Editing a nanobody against SpoIIID

The target is SpoIIID, a sporulation transcriptional regulator from Bacillota: MQDHIRQRVLDISRHIIKTSATVRKTATLFGVSKSTVHKDVTERLPSINEQMALEVRKILDTNKAERHLRGGEATRKKYKEQEDSSLPGKDFPYS

The starting binder is a 120-residue nanobody: QVQLQESGGGLVQPGGSLRLSCAASGSILKILDSGWYRQAPGKQREQVATIRRYGGAKYADSVKGRFTISRDNAKNTVYLQMNSLKPEDTAVYYCNARIMLRDDSPVDSWGQGTQVTVSS

This is the structural model for those sequences.
């Protein structure tokens, strides 16, 4: 694995762990495609740090579940939040 | 509270070279994207070169093969090596960067500019 790709994978992964950011927000922030972020954390990260890979996977699964819940709840509560905030150790919806 | 400080501008003869530097200071975690822009009197500001932290560089057609953008991540500094300078390169050169602060928030910042004058 090339060193610049390894560094990108680690930078992306640490950001997701620290902020619970979605794949979409991470891609925009880092100036890469969503598919690059996804491949980095699902295919490349395990060979670099298996523990980080599991942690990122848990965050991505949580984000996906929260997006589904928020989408289904929109008609009752009229959620309009793009993104509210990201606090360490507490899950908030990301849009 | 990020500051970008340009340096390295000046007066140079046609065919000469200059190296511009843009040093970032403040609560910086990393520079994500950066670039050099220029504005000649009476003209709009134009992009000269850009470089992405996780990607490559891009250049305006008018400077390809003569200018090289680079960065030193350890020094939080972006460079523009300008070779084979022409009178039409005369402008104020501005540094711009999108920066991740230590709290992981992004900011977009501009330097104050440095004058480059190419004349005999």
């Amino acid at each position: 694995m090339q060193d610049h790709i390894r560094q990108r994978v680690l930078d992306i992964s640490r950001h997701i762990i620290k902020t619970s950011a979605t794949v979409r927000k991470t891609a925009t922030l880092f100036g890469v495609s969503k598919s690059t972020v996804h491949k980095d954390v699902t295919e490349r990260l395990p060979s670099i740090n298996e523990q980080m890979a599991l942690e990122v996977r848990k965050i991505l699964d949580t984000n996906k579940a929260e997006r589904h819940l928020r989408g289904g709840e929109a008609t009752r509560k009229k959620y309009k939040e793009q993104e509210d905030s990201s606090l360490p150790g507490k899950d908030f919806p990301y849009s | 509270q990020v500051q970008l400080q340009e340096s390295g501008g000046g007066l140079v003869q046609p065919g000469g070279s200059l190296r511009l530097s843009c040093a970032a200071s403040g609560s910086i975690l990393k520079i994500l994207d950066s670039g050099w822009y220029r504005q000649a009197p009476g003209k709009q500001r134009e992009q000269v070169a850009t470089i992405r932290r996780y990607g490559g560089a891009k250049y305006a057609d008018s400077v390809k093969g003569r200018f090289t953008i680079s960065r030193d991540n350890a020094k939080n500094t972006v460079y523009l090596q300008m070779n084979s300078l022409k009178p039409e390169d005369t402008a104020v050169y501005y540094c711009n960067a999108r920066i991740m602060l230590r709290d992981d928030s992004p900011v977009d910042s501009w330097g104050q500019g440095t004058q480059v004058t190419v004349s005999s």

The site consists of the target's helical residues Arg8, Asp11, His15, Lys18, Thr19, Thr28, Leu29 and Phe30, with loop residues Gly31 and Val32. Numbering runs sequentially along each chain, without an antibody scheme. All structures and binding effects here are computed, not measured. Each variant is compared with the template, the best design so far, which is initially the starting binder.

1. Q: The binder's CDR3 residue Asp104 lies against target His15, Lys18 and Thr19, hydrogen-bonding to His15 and forming a salt bridge with Lys18. Does p.Asp104Ser weaken the interaction? A: Yes, the predicted interaction is far weaker, and the template stays. No reliable pose emerges. Serine may be too short to fill aspartate's place on this polar patch.

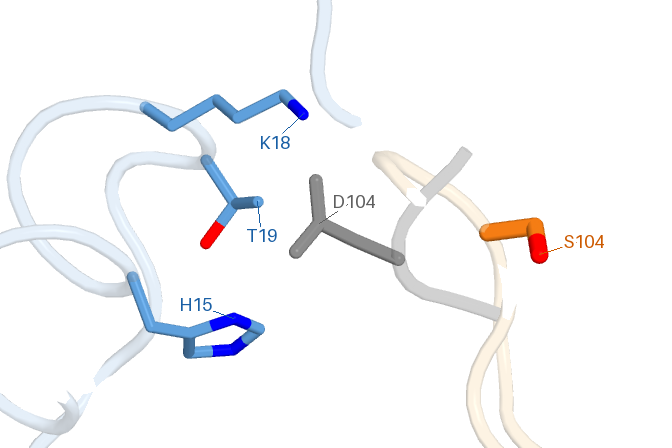
p.Asp104Ser on the template's pose near target His15, Lys18 and Thr19, with the old side chain gray, the new one orange and target residues blue. Each close-up shows one of several predicted models, with close polar atoms joined by dashes; a bond that most other predictions lack is treated as absent in the text.

2. Q: In CDR2, binder Tyr54 rests against target Arg8, Asp11 and Phe30 and hydrogen-bonds to Asp11. Is p.Tyr54Phe an improvement or a regression? A: A large predicted regression, so the edit is dropped. The variant cannot be placed with confidence. Phenylalanine keeps the ring but lacks the hydroxyl, which suggests that the bond to Asp11 helps position the binder.

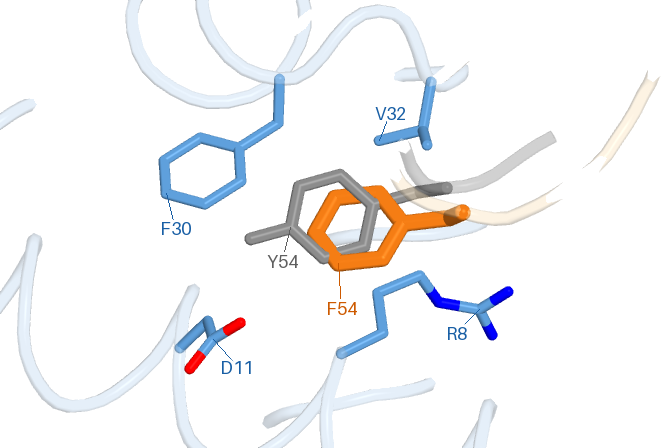
p.Tyr54Phe on the template's pose, with target Arg8, Asp11, Phe30 and Val32.

3. Q: Binder Arg98, in CDR3, hydrogen-bonds to the backbone of target Leu29. Is the p.Arg98Phe variant going to bind worse? A: Yes, far worse by prediction, and it is set aside. Its docking is uncertain. A rigid phenyl ring cannot donate a hydrogen bond to a backbone carbonyl, a likely reason for the loss.

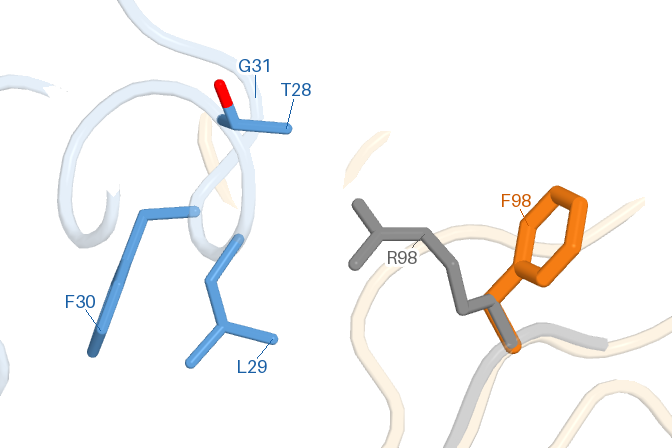
p.Arg98Phe on the template's pose, with target Thr28, Leu29, Phe30 and Gly31.

4. Q: Is p.Asp104Asn, which replaces the CDR3 aspartate touching target His15, Lys18 and Thr19, neutral for binding? A: Yes, it is predicted to be about neutral, and the template stands. The pose shifts, leaving Asn104 against Thr19 alone. Binder Arg102 loses its backbone hydrogen bond to target Lys18, while binder Arg98 gains one to the target's Thr28 backbone and leans on Leu29. These gains may offset the losses, so the salt bridge seems dispensable when a similarly shaped side chain takes over.

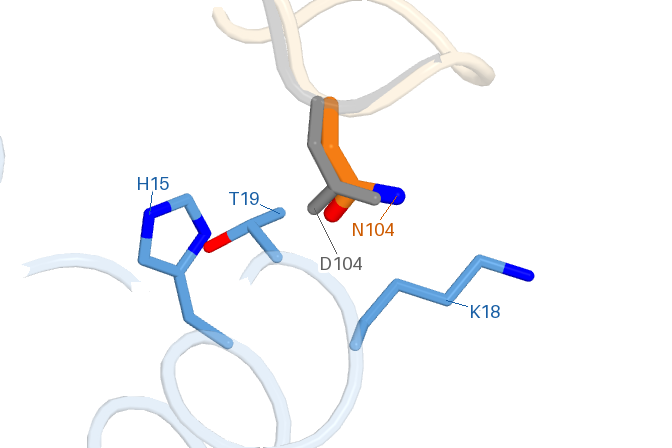
p.Asp104Asn with the template laid onto the variant's pose, near target His15, Lys18 and Thr19.

5. Q: Does p.Asp104Gly, which removes that same side chain from target His15, Lys18 and Thr19, outperform the template? A: No, it is predicted to underperform and is not kept. The binder moves, and Gly104 only grazes target His15 and Leu29. Together, the variants here suggest that size and shape matter more than charge. The contacts do not explain why glycine costs less than serine.

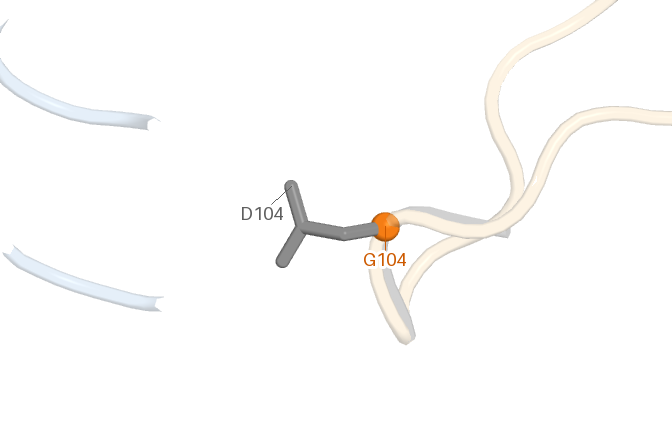
p.Asp104Gly with the template laid onto the variant's pose, and no target residue near enough to draw.

6. Q: Binder Tyr54 lays its ring against target Arg8, Asp11 and Phe30. After p.Tyr54Asp, how well does the nanobody bind? A: Probably far less well, the prediction says, so tyrosine remains. No dependable complex is found. Aspartate gives up the broad ring and brings a negative charge near target Asp11, and both probably hurt.

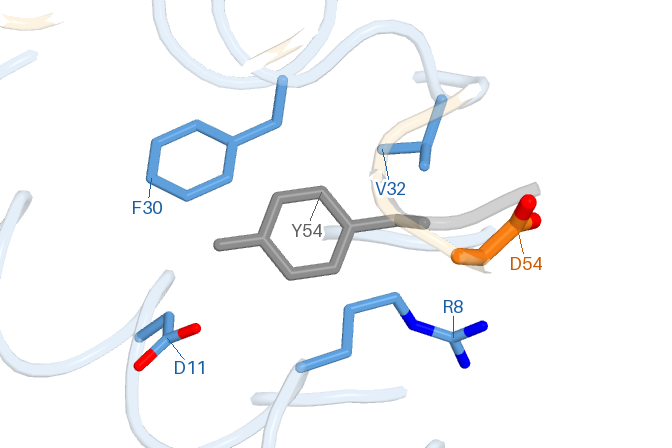
p.Tyr54Asp on the template's pose, with target Arg8, Asp11, Phe30 and Val32.

7. Q: Binder Met100, in CDR3, sits against target Leu29 and Phe30. Does p.Met100Leu weaken the interaction? A: No, the predicted interaction tightens, and this variant becomes the template. Leu100 meets the same residues in a shifted pose, while binder Asp104 stops packing against target His15. Leucine is less flexible than methionine and may fit this hydrophobic patch at a lower cost in lost motion.

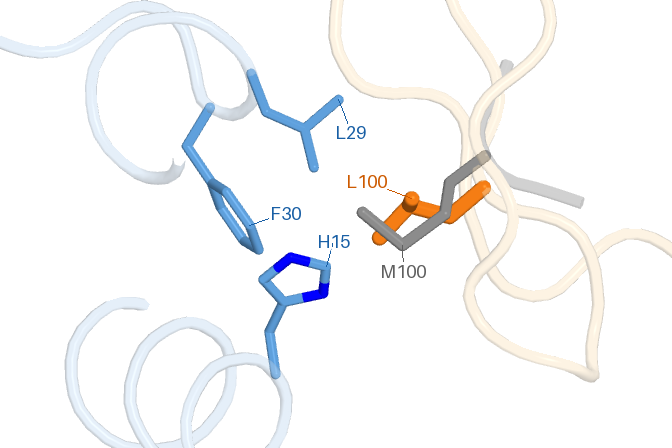
p.Met100Leu with target His15, Leu29 and Phe30.

8. Q: With binder Leu100 now against target Leu29 and Phe30, is p.Leu100Val an improvement or a regression? A: A large regression in predicted binding, so leucine stays. The variant has no trustworthy pose. Valine is shorter and branches next to the backbone, so it probably cannot reach the surface that leucine and methionine both cover.

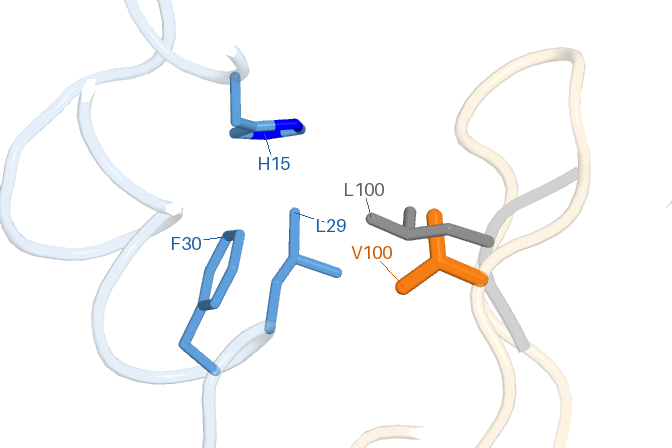
p.Leu100Val with target His15, Leu29 and Phe30.

9. Q: Binder Pro106, in CDR3, also touches target Leu29. Is the p.Pro106Met variant going to bind worse? A: Yes, it is expected to bind far worse and is discarded. Its position on the target is unresolved. Methionine is hydrophobic too, so the loss may reflect its extra length or the removal of proline's restraint on the loop.

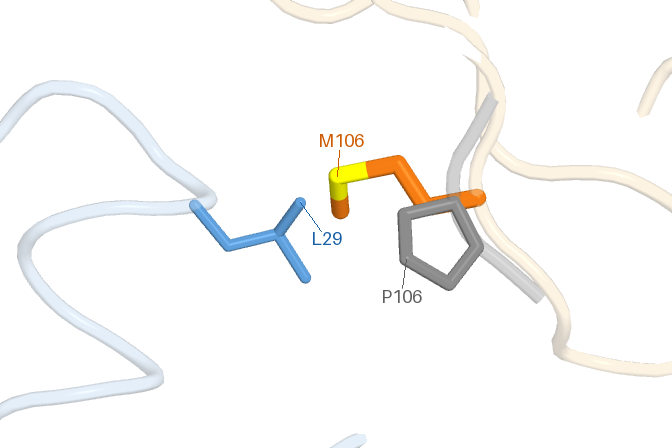
p.Pro106Met on the template's pose, with target Leu29.

10. Q: Is p.Tyr54His neutral, given that this CDR2 tyrosine contacts target Arg8, Asp11 and Phe30? A: No, it is predicted to be highly detrimental, and the template is unchanged. Modelling yields no convincing pose. Histidine is aromatic and can donate a hydrogen bond, but it probably falls short of where the tyrosine hydroxyl meets Asp11.

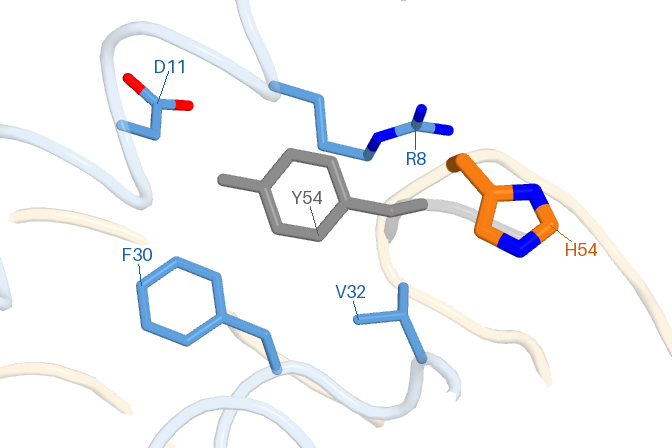
p.Tyr54His on the template's pose, with target Arg8, Asp11, Phe30 and Val32.

11. Q: In the template, CDR2 residue Arg52 hydrogen-bonds to the backbone of target Gly31. Does p.Arg52Ser outperform the template? A: No, it underperforms in the prediction, so arginine is retained. The pose changes and Ser52 merely brushes target Phe30. Serine is probably too short to reach Gly31, and a new salt bridge between binder Asp108 and target Lys90 apparently does not compensate.

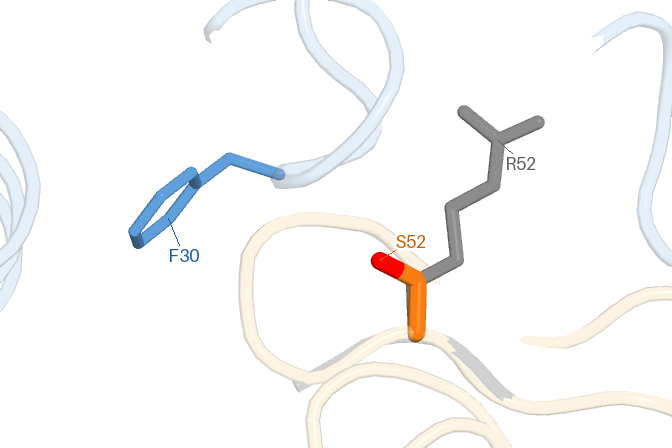
p.Arg52Ser with the template laid onto the variant's pose, near target Phe30.

12. Q: Binder Lys30, in CDR1, lies against target Asp11. After p.Lys30Met, how well does the nanobody bind? A: Probably better than before, by prediction, and this becomes the template. Met30 keeps the Asp11 contact, the pose adjusts, and binder Asp104 again packs against target His15. The lysine forms no salt bridge with Asp11, so methionine may offer similar packing without the cost of partly burying a charge.

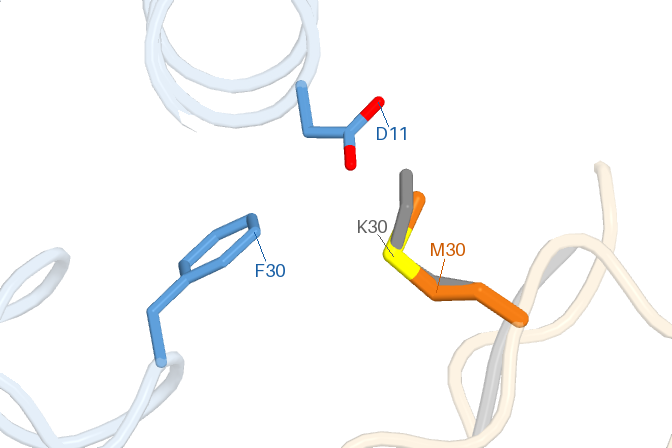
p.Lys30Met with the template laid onto the variant's pose, near target Asp11 and Phe30.

13. Q: Binder Arg102, in CDR3, hydrogen-bonds through its backbone to target Lys18. Does p.Arg102Pro weaken the interaction? A: No, the predicted interaction is essentially unaffected, and the template keeps arginine. Pro102 makes the same bond. Proline has no backbone NH, so the bond presumably uses the carbonyl oxygen, which either residue can supply.

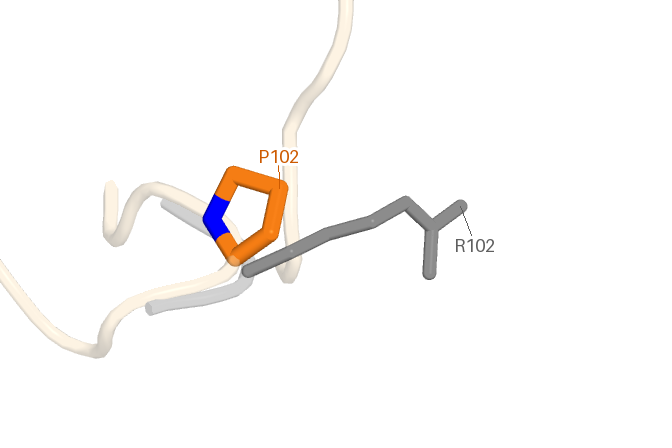
p.Arg102Pro, with no target residue near enough to draw.

14. Q: The template now carries Met30 and Leu100, and its Tyr54 still contacts target Arg8, Asp11 and Phe30, hydrogen-bonding to Asp11. Is p.Tyr54Phe an improvement or a regression here? A: A predicted regression, milder than in variant 2, and it is not adopted. Phe54 keeps the packing but loses the hydrogen bond, while binder Arg98 gains one to the backbone of target Thr28. The hydroxyl therefore seems to matter even when the ring stays seated.

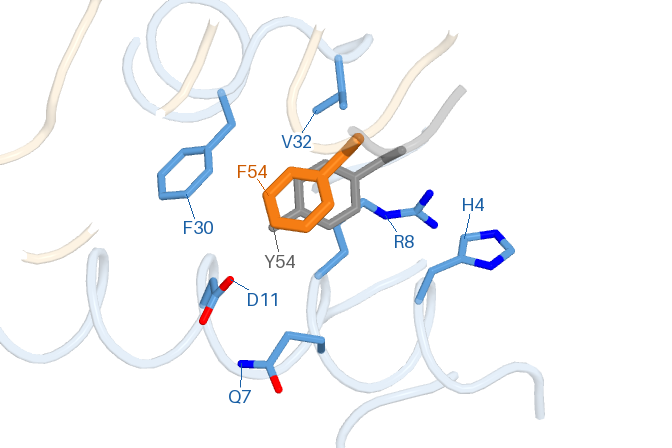
p.Tyr54Phe with target His4, Gln7, Arg8, Asp11, Phe30 and Val32.

15. Q: Binder Lys58, in CDR2, has no lasting contact with the target. Is the p.Lys58Asp variant going to bind worse? A: No, it is predicted to bind about equally, and the template stays. The pose moves, but Asp58 finds no stable partner either. Reversing the charge probably matters little this far outside the main interface.

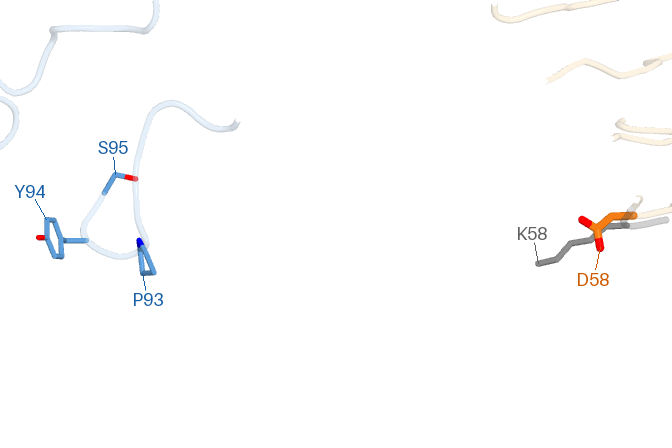
p.Lys58Asp with target Pro93, Tyr94 and Ser95.

16. Q: Binder Asp108, in CDR3, only skims target Lys90. Is p.Asp108Glu neutral for binding? A: No, it is predicted to be beneficial, and this variant becomes the template. The pose shifts, yet Glu108 makes no persistent target contact, so the contacts do not explain the gain. An indirect effect on the shape of CDR3 is possible.

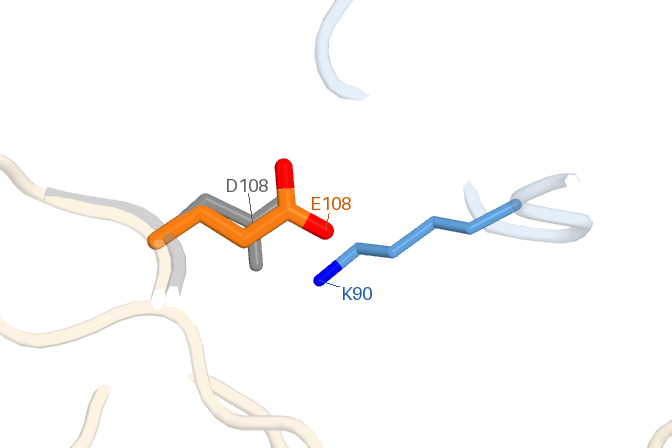
p.Asp108Glu with the template laid onto the variant's pose, near target Lys90.

17. Q: Binder Tyr54 now touches target Val32 as well as Arg8, Asp11 and Phe30, and still hydrogen-bonds to Asp11. Does p.Tyr54Pro outperform the template? A: No, it is predicted to underperform by a wide margin and is dropped. No credible docking results. Proline supplies neither the aromatic surface nor the hydroxyl, and it may also distort CDR2.

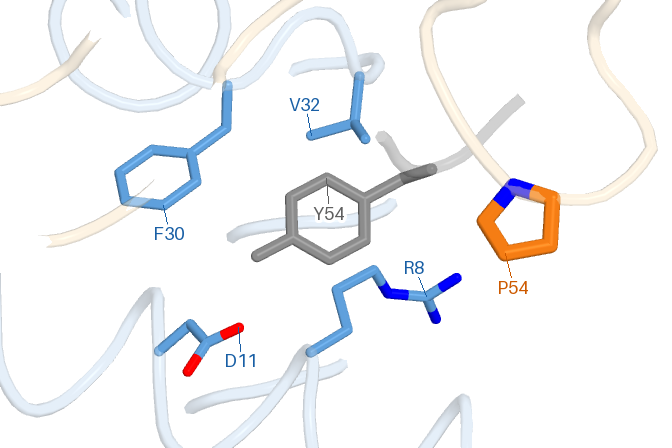
p.Tyr54Pro on the template's pose, with target Arg8, Asp11, Phe30 and Val32.

18. Q: Binder Asp103, in CDR3, makes only glancing contact with target Lys18. After p.Asp103Pro, how well does the nanobody bind? A: Probably far less well, according to the model, so aspartate stays. In a shifted pose, Pro103 rests on Lys18 and hydrogen-bonds through its backbone to target His15, and binder Met30 reaches target Phe30. However, binder Arg102 loses its backbone bond to Lys18, and binder Asp104 loses its His15 hydrogen bond and Lys18 packing. Proline probably reshapes the loop at its neighbors' expense.

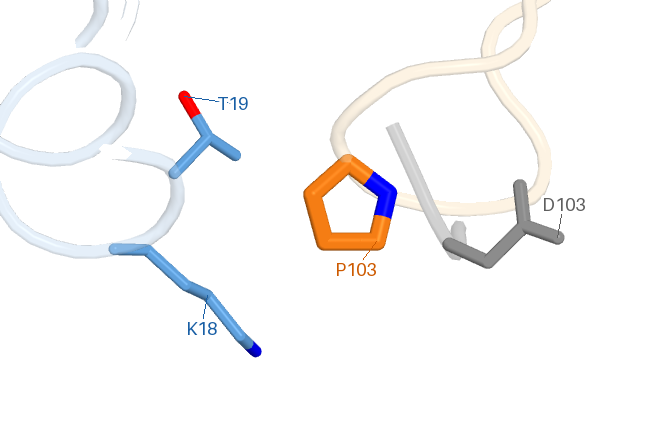
p.Asp103Pro with target Lys18 and Thr19.

The best design overall is variant 16, p.Lys30Met/p.Met100Leu/p.Asp108Glu. It has a confidently modelled interface and is predicted to bind far better than the starting nanobody.

Its sequence is: QVQLQESGGGLVQPGGSLRLSCAASGSILMILDSGWYRQAPGKQREQVATIRRYGGAKYADSVKGRFTISRDNAKNTVYLQMNSLKPEDTAVYYCNARILLRDDSPVESWGQGTQVTVSS

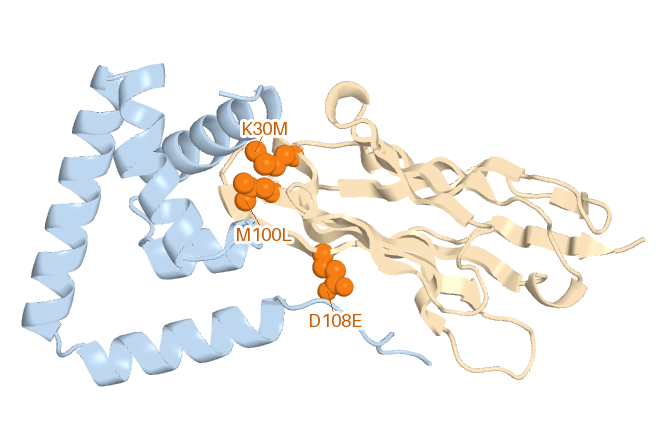
The whole final complex, with the target pale blue, the binder pale orange and the side chains that differ from the start as orange spheres.

So what does SpoIIID want from a binder? Around target Arg8, Asp11, Phe30 and Val32, the predictions favor tyrosine at binder position 54, with a ring for packing and a hydroxyl for Asp11. Phenylalanine, histidine, aspartate and proline all lower predicted binding. Beside Asp11, uncharged methionine is favored over lysine at binder position 30, and binder Arg53 supplies a salt bridge in the final model.

At target Leu29 and Phe30, the predictions favor hydrophobic side chains of suitable shape: leucine at binder position 100 rather than methionine or the shorter valine, and proline rather than methionine at 106. Binder Leu32 also covers this patch but is untested. Long hydrogen-bond donors suit the nearby target backbone, with arginine preferred to phenylalanine at 98 and to serine at 52, although the Arg52 bond is not a steady feature of the final model.

At target His15, Lys18 and Thr19, the predictions favor aspartate or the similarly sized asparagine at binder position 104, and disfavor serine and glycine. Proline is tolerated at 102, where the backbone makes the contact, but is best avoided at 103. Away from these patches, position 58 accepts a charge reversal, and glutamate is favored at 108 for reasons the contacts leave open.